The binder, a nanobody, covers a mostly helical surface of an HPr family phosphocarrier protein from a Planctomycetota bacterium. Leucine, alanine and phenylalanine side chains lie there among charged ones, with loops at the margins. All structures here are modelled, and every effect on binding is a computed judgement of a predicted interface, not a measurement.

Target sequence: MSEAKATRRVTVANHTGLHIRPISLLAKLASQFRARIEVVKDRQRANAKSVLELLSLGGQPGEEFLLEAEGEDAEAAVEALARLFAQGFHEDEAQTAH

Starting nanobody: QVQLVESGGGLVQAGGSLRLACIASGRTSNIFYTAWFRQAPGKEREFVAAIFSDDGSAYYGESVKGRFTISRDNAKNTVYLQMNRLKPEDTAVYFCAALVLEPDESGILSFYWFWGQGTQVTVSS

The two are predicted to dock like this:
């Protein structure tokens, strides 16, 4: 089985945390890739394409997670998701710009 | 809205090279990343390469790594795919696609794909 694997450490950068709006955006982006993608914290895993699983995982500002992806576009997938995390899910730019 | 127009496809002998171009117009500032996909007859669409708008980082599918290079010219709103050492198995319709981040009708941010028409690449043995 010739599958590319990729991992990337990410941090919740927006000050409101990983609530329904960031989670919905994350799942929408993850769903654009063919790779299987998980968001991992400690012993919990969530399918990055599932809003329900991501809601169960949650996330506070500053919290770290590991992205794990497997598939031919795995590297592009983790890089795309990592950018979304680093950009604070575009929440602080729209409403709380400083 | 983003419109994409591909060019540069054609017939080439194995071992040869082609350069595809994807010219973007419209609201191009919202493009999150641009990608090339390909689809051969009877096969599923395959990821080929992608380039991110923010820093120009590039990523490749395993079957083309080391042979294909994706690049961009921001002044022309154009993304290129340089294809070297072409093989018959590279024969496919190549599609340019842009992933765009925009609000929907309710003001909620979402990701949208915009696709070019595709350009045929045929590699003869």
């Amino acid at each position: 089985m010739s599958e590319a694997k990729a991992t990337r450490r990410v941090t919740v950068a927006n000050h409101t945390g990983l609530h329904i709006r960031p989670i919905s955006l994350l799942a929408k982006l993850a769903s654009q890739f063919r790779a299987r993608i998980e968001v991992v914290k400690d012993r919990q895993r969530a399918n990055a394409k599932s809003v329900l699983e991501l809601l169960s995982l949650g996330g506070q500002p500053g919290e770290e997670f590991l992205l794990e992806a497997e598939g031919e576009d795995a590297e592009a997938a983790v890089e795309a998701l990592a950018r979304l995390f680093a950009q604070g899910f575009h929440e602080d730019e729209a409403q709380t710009a400083h | 809205q983003v419109q994409l127009v591909e060019s540069g496809g054609g017939l080439v002998q194995a071992g040869g090279s082609l350069r595809l171009a994807c010219i973007a117009s419209g609201r191009t500032s919202n493009i999150f990343y641009t990608a090339w996909f390909r689809q051969a007859p009877g096969k599923e669409r395959e990821f080929v390469a992608a380039i991110f708008s923010d820093d120009g980082s590039a990523y490749y599918g395993e079957s083309v790594k080391g042979r294909f290079t994706i690049s961009r010219d921001n002044a022309k709103n154009t993304v290129y795919l340089q294809m070297n050492r072409l093989k018959p198995e590279d024969t496919a319709v190549y599609f340019c696609a842009a992933l765009v981040l925009e609000p929907d009708e309710s003001g909620i941010l979402s990701f949208y794909w915009f696709w070019g028409q595709g350009t045929q690449v045929t590699v003869s043995s």

Residues are numbered sequentially along each chain, not by an antibody scheme. At the start, the nanobody's CDR1 and CDR2 gather around target Ala80 and Arg83, CDR3 lies over Leu25, Lys28, Leu29, Gln32 and His90, and the framework reaches Arg34, Glu72 and Glu75. Each variant is compared with the parent, the best design up to that point. Edited positions always belong to the binder.

Asparagine in place of Tyr33 in CDR1, together with glycine in place of Ser110 in CDR3, comes out far behind in the prediction. In the parent, Tyr33 rests against target Phe33 and Ser110 hydrogen-bonds to target Lys28. The edits remove the ring and the hydroxyl involved, but the variant cannot be placed reliably on the target, and neither edit can be singled out.

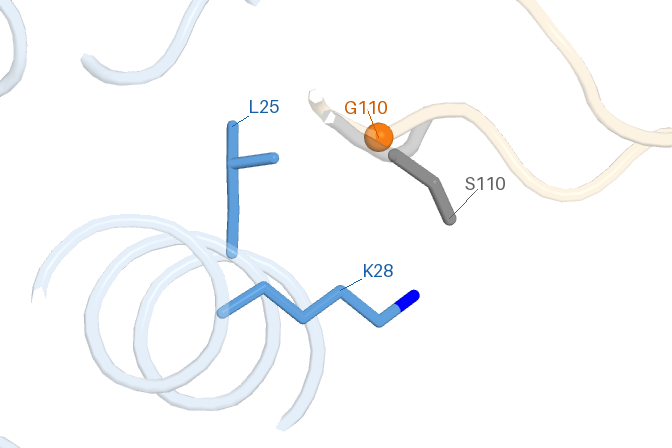
Glycine in place of Ser110, overlaid on the parent's pose near Leu25 and Lys28, with the old side chain gray, the new residue orange and target residues blue. Here and below, any dashes link polar atoms that lie close in one sampled model; the description keeps to bonds found in a majority of the models.

Serine in place of Asp54 in CDR2, with tryptophan in place of Ile108 in CDR3, is predicted to be severely damaging. Asp54 lies against target Arg83 and forms a salt bridge with it, whereas Ile108 only grazes target Arg21 and Lys28. No dependable binding mode emerges. The lost charge is a plausible cause, although the added bulk may also matter.

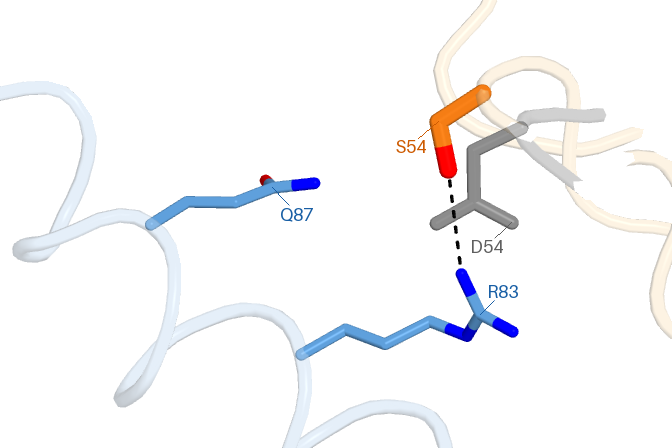
Serine in place of Asp54, with target Arg83 and Gln87.

A variant with aspartate in place of Gly107 and phenylalanine in place of Leu109, both in CDR3, comes out far ahead in the prediction. Gly107 has no stable contact, while Asp107 brushes target Arg21, an opposite charge. Phe109 keeps the leucine's contact with target His90 and also reaches Leu25, though binder Ser110 loses its hydrogen bond to Lys28. Charge complementarity and wider nonpolar contact could each contribute. Both edits pass into the new parent.

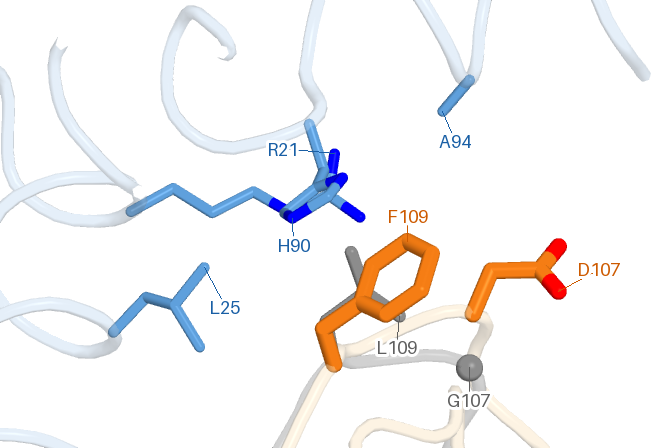
Aspartate in place of Gly107 and phenylalanine in place of Leu109, with target Arg21, Leu25, His90 and Ala94.

Leucine in place of Phe32 in CDR1 is predicted to be highly damaging. The phenylalanine ring sits against target Leu29, Ala80 and Arg83, bridging two helices. Leucine holds none of these contacts steadily, and binder Asp54 also stops packing against Arg83. Hydrophobicity alone seems insufficient here, and the reach and flat face of the ring probably matter.

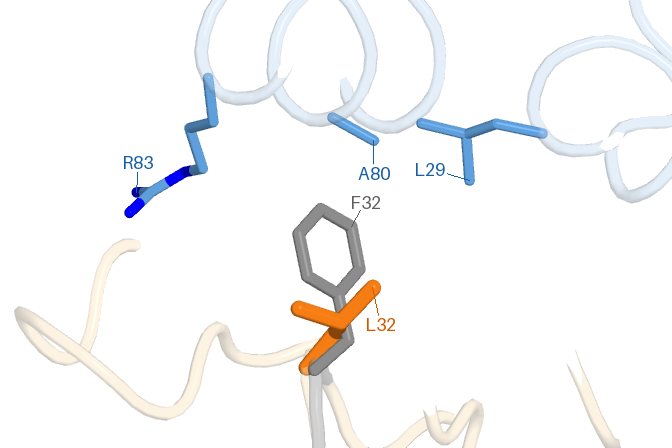
Leucine in place of Phe32, with target Leu29, Ala80 and Arg83.

With glutamine in place of Asp54, the design falls far behind in the prediction. Glutamine still hydrogen-bonds to target Arg83, but the salt bridge and close packing are gone. A longer, neutral amide is apparently a poor substitute for a short carboxylate beside this arginine.

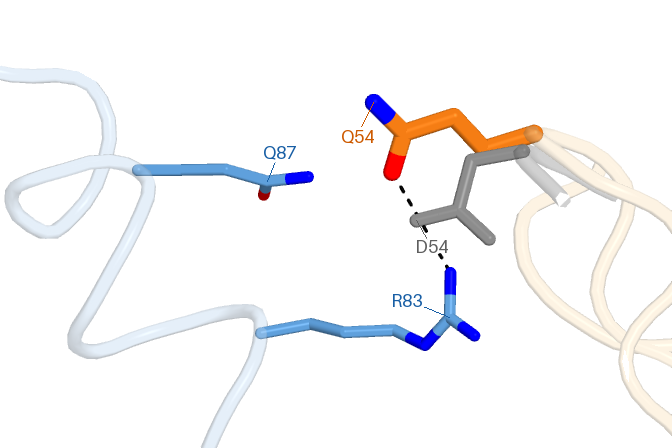
Glutamine in place of Asp54, with target Arg83 and Gln87.

Methionine in place of Phe32, combined with glutamate in place of Asp54, is predicted to be damaging. Like leucine, methionine finds no lasting hold on target Leu29, Ala80 or Arg83. Glutamate preserves the salt bridge to Arg83 without aspartate's packing. Each edit gives up contact, so both may share in the loss.

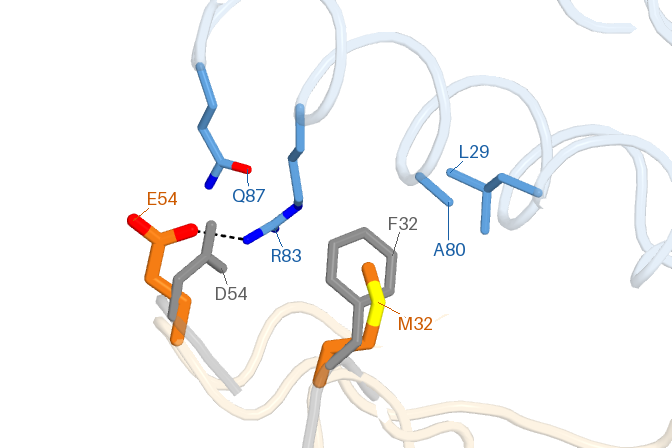
Methionine in place of Phe32 and glutamate in place of Asp54, with target Leu29, Ala80, Arg83 and Gln87.

Glycine in place of Ser110, this time alone, is predicted to be tolerated, leaving the design about level. In this parent the serine only skims target Leu25 and Lys28, and glycine retains a faint contact with Leu25, so there seems little to lose. The parent keeps its serine.

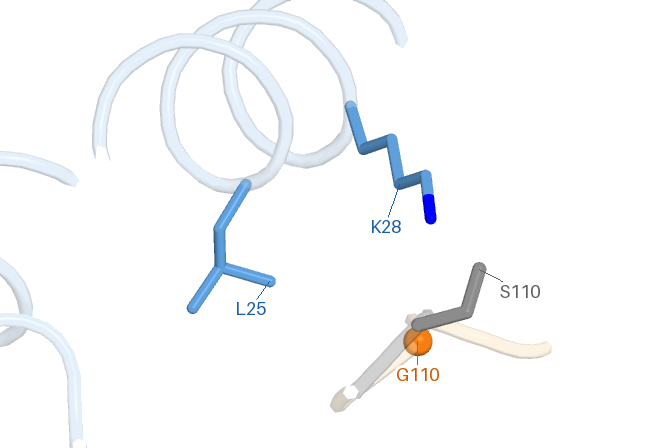
Glycine in place of Ser110, with target Leu25 and Lys28.

Pairing leucine in place of Phe32 with tryptophan in place of Phe111 in CDR3 puts the design far behind in the prediction. Phe111 ordinarily covers target Leu25 and Leu29, adjoining the patch under Phe32. With both changed, the model settles on no convincing complex. Since Leu32 is already costly by itself, the tryptophan's own effect remains unclear.

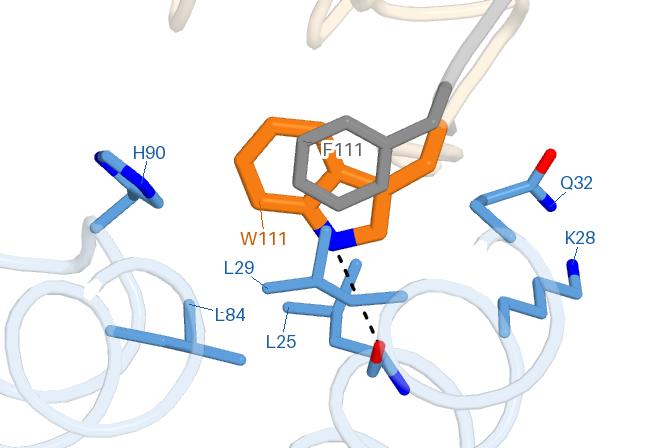
Tryptophan in place of Phe111, with target Leu25, Lys28, Leu29, Gln32, Leu84 and His90.

Tryptophan in place of Tyr59 in CDR2 is predicted to be very damaging. The tyrosine lies along target Glu75, Ala76 and Glu79, where its ring can cover the alanine and its hydroxyl can meet a carboxylate. The variant has no trustworthy pose, perhaps because the larger indole cannot fit the same way against this helix.

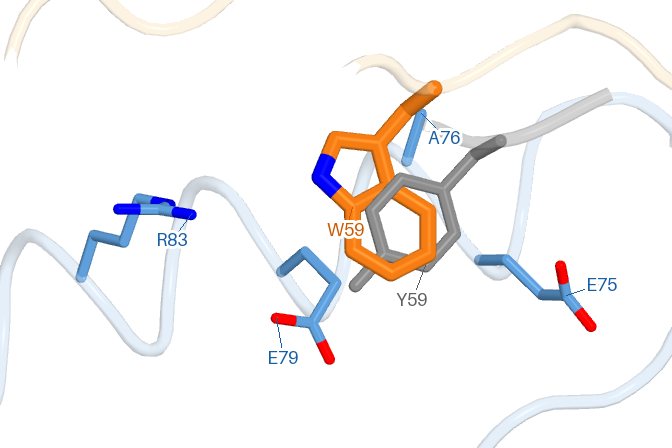
Tryptophan in place of Tyr59, with target Glu75, Ala76, Glu79 and Arg83.

Lysine in place of Phe111 comes out far behind in the prediction. The ring that covers target Leu25 and Leu29 is lost, and the nanobody's placement becomes uncertain. A positive charge would be expected to suit this spot poorly, given the leucines and the nearby target Lys28.

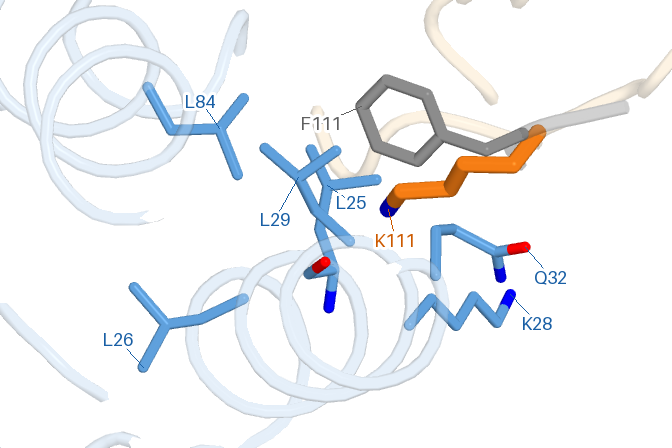
Lysine in place of Phe111, overlaid on the parent's pose, with target Leu25, Leu26, Lys28, Leu29, Gln32 and Leu84.

Two CDR2 edits, glutamate in place of Ser57 and isoleucine in place of Tyr59, are together predicted to be strongly damaging. In the parent, Ser57 has only glancing contact with target Arg83, while Tyr59 spans Glu75, Ala76 and Glu79. The variant yields no reliable arrangement. Loss of the ring may be responsible, as may an extra negative charge near this acidic stretch.

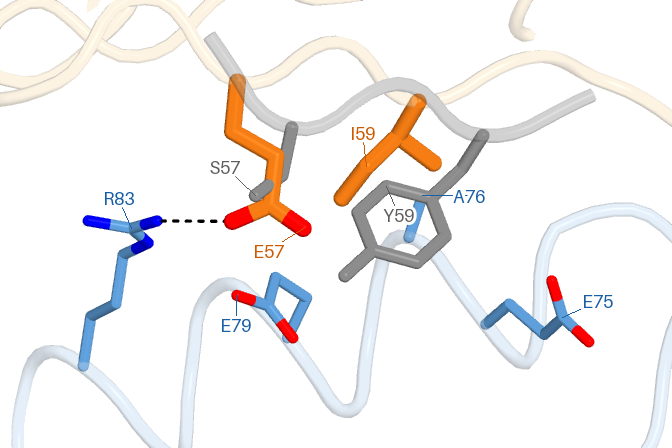
Glutamate in place of Ser57 and isoleucine in place of Tyr59, with target Glu75, Ala76, Glu79 and Arg83.

Leucine in place of Asp54, alongside aspartate in place of Ser110, leaves the design far behind in the prediction. Leucine cannot form a salt bridge with target Arg83, and aspartate brings a charge to a position at the edge of Leu25 and Lys28. The complex is too uncertain for its contacts to be read. The result fits a need for Asp54 without isolating it.

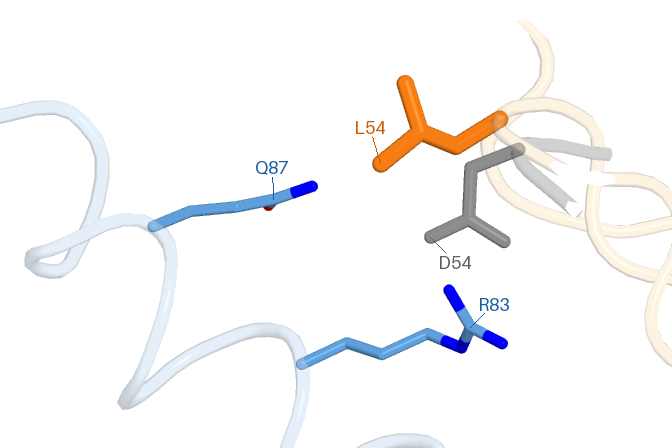
Leucine in place of Asp54, with target Arg83 and Gln87.

Glutamate in place of Asp54, with tryptophan in place of Ile108, is predicted to be heavily damaging. Glu54 again keeps the salt bridge to target Arg83 but not the packing. Trp108 lies against target Arg21, which isoleucine only grazes, and hydrogen-bonds to its backbone. Binder Ser57 and Ser110 also gain hydrogen bonds, to Arg83 and Lys28 respectively. These mostly favorable-looking contacts do not explain the outcome.

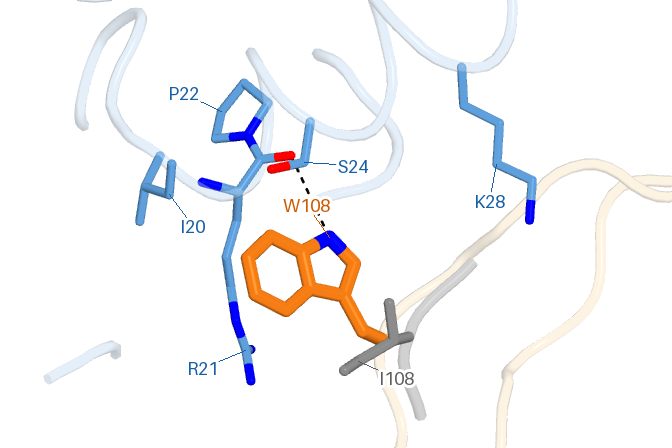
Tryptophan in place of Ile108, with target Ile20, Arg21, Pro22, Ser24 and Lys28.

Restoring leucine in place of Phe109, together with glycine in place of Ser110, comes out ahead in the prediction. Leu109 keeps contact with target Leu25 and His90 and adds a backbone hydrogen bond to Lys28, which Gly110 touches only lightly. Glycine alone makes little difference to the same parent, so the gain appears to need the leucine, possibly helped by a more flexible neighbor. Both edits are carried forward, along with Asp107.

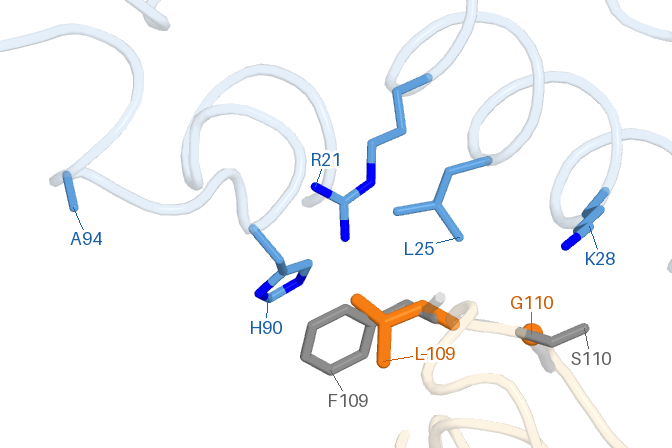
Leucine in place of Phe109 and glycine in place of Ser110, with target Arg21, Leu25, Lys28, His90 and Ala94.

On this new parent, leucine in place of Phe32 is again predicted to be severely damaging. Steady contact with target Leu29, Ala80 and Arg83 disappears, and a hydrogen bond gained between binder Tyr59 and target Glu79 does not compensate. The altered CDR3 does not appear to relieve the need for the ring.

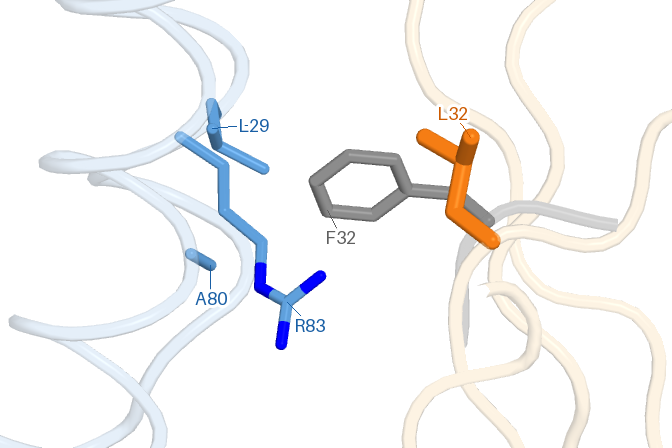
Leucine in place of Phe32, with target Leu29, Ala80 and Arg83.

Glycine in place of Tyr33 is predicted to be tolerated, with about the same standing as the parent. Contact with target Phe33 vanishes and the interface shifts elsewhere. Binder Tyr59 gains a hydrogen bond to Glu79, Trp113 gains one to the Gln32 backbone, and Phe111 trades Lys28 for Leu84, while Leu109 lets go of Leu25 and His90. These changes may roughly cancel, and the edit is not kept.

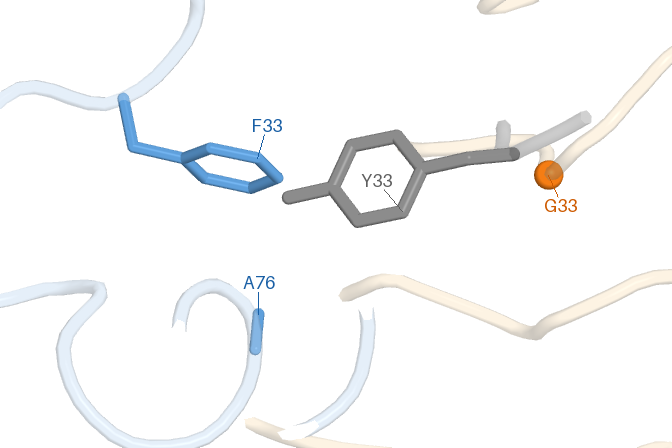
Glycine in place of Tyr33, with target Phe33 and Ala76.

With leucine in place of Tyr33, the design comes out ahead in the prediction. Leucine makes only marginal contact with target Phe33, and binder Phe111 no longer rests on Lys28, so the contacts offer no direct explanation. A medium-sized nonpolar residue may simply fit among its neighbors better than tyrosine while filling space that glycine leaves empty. The edit is retained.

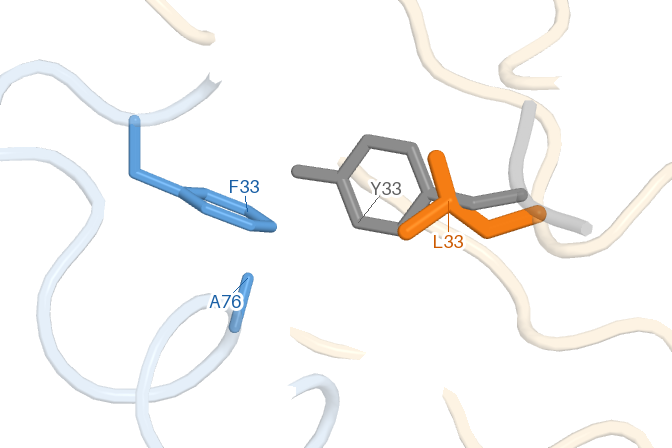
Leucine in place of Tyr33, with target Phe33 and Ala76.

This variant is the best overall and comes out far ahead of the starting nanobody in the prediction, with a confidently modelled interface. It differs from the start by Leu33, Asp107 and Gly110.

Final nanobody: QVQLVESGGGLVQAGGSLRLACIASGRTSNIFLTAWFRQAPGKEREFVAAIFSDDGSAYYGESVKGRFTISRDNAKNTVYLQMNRLKPEDTAVYFCAALVLEPDESDILGFYWFWGQGTQVTVSS

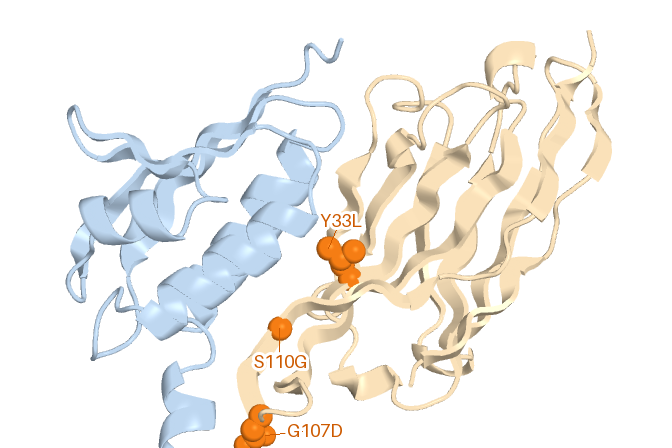
The whole final complex, with the target pale blue, the binder pale orange and the side chains that differ from the start as orange spheres.

For this target, the predictions favor aromatic side chains on the helical face: binder Phe32 over target Leu29, Ala80 and Arg83, Phe111 over Leu25, Leu29 and Leu84, and Tyr59 along Glu75, Ala76 and Glu79. They also favor a short acidic residue, Asp54, against Arg83, and every variant that replaces it falls behind. Binder Phe52 and Asp55 also engage that arginine, Trp113 meets Gln32, and framework Glu44 and Lys65 pair with Arg34 and Glu75, although no edit tests these contacts.

The predicted gains come from positions around this core. They favor leucine at binder position 33 and a CDR3 combining Asp107 near target Arg21, Leu109 against Leu25 and His90, and Gly110, though the aspartate is never tested alone. The changes they argue against are an aliphatic residue at binder position 32, loss of the charge at 54, tryptophan at 59 and lysine at 111.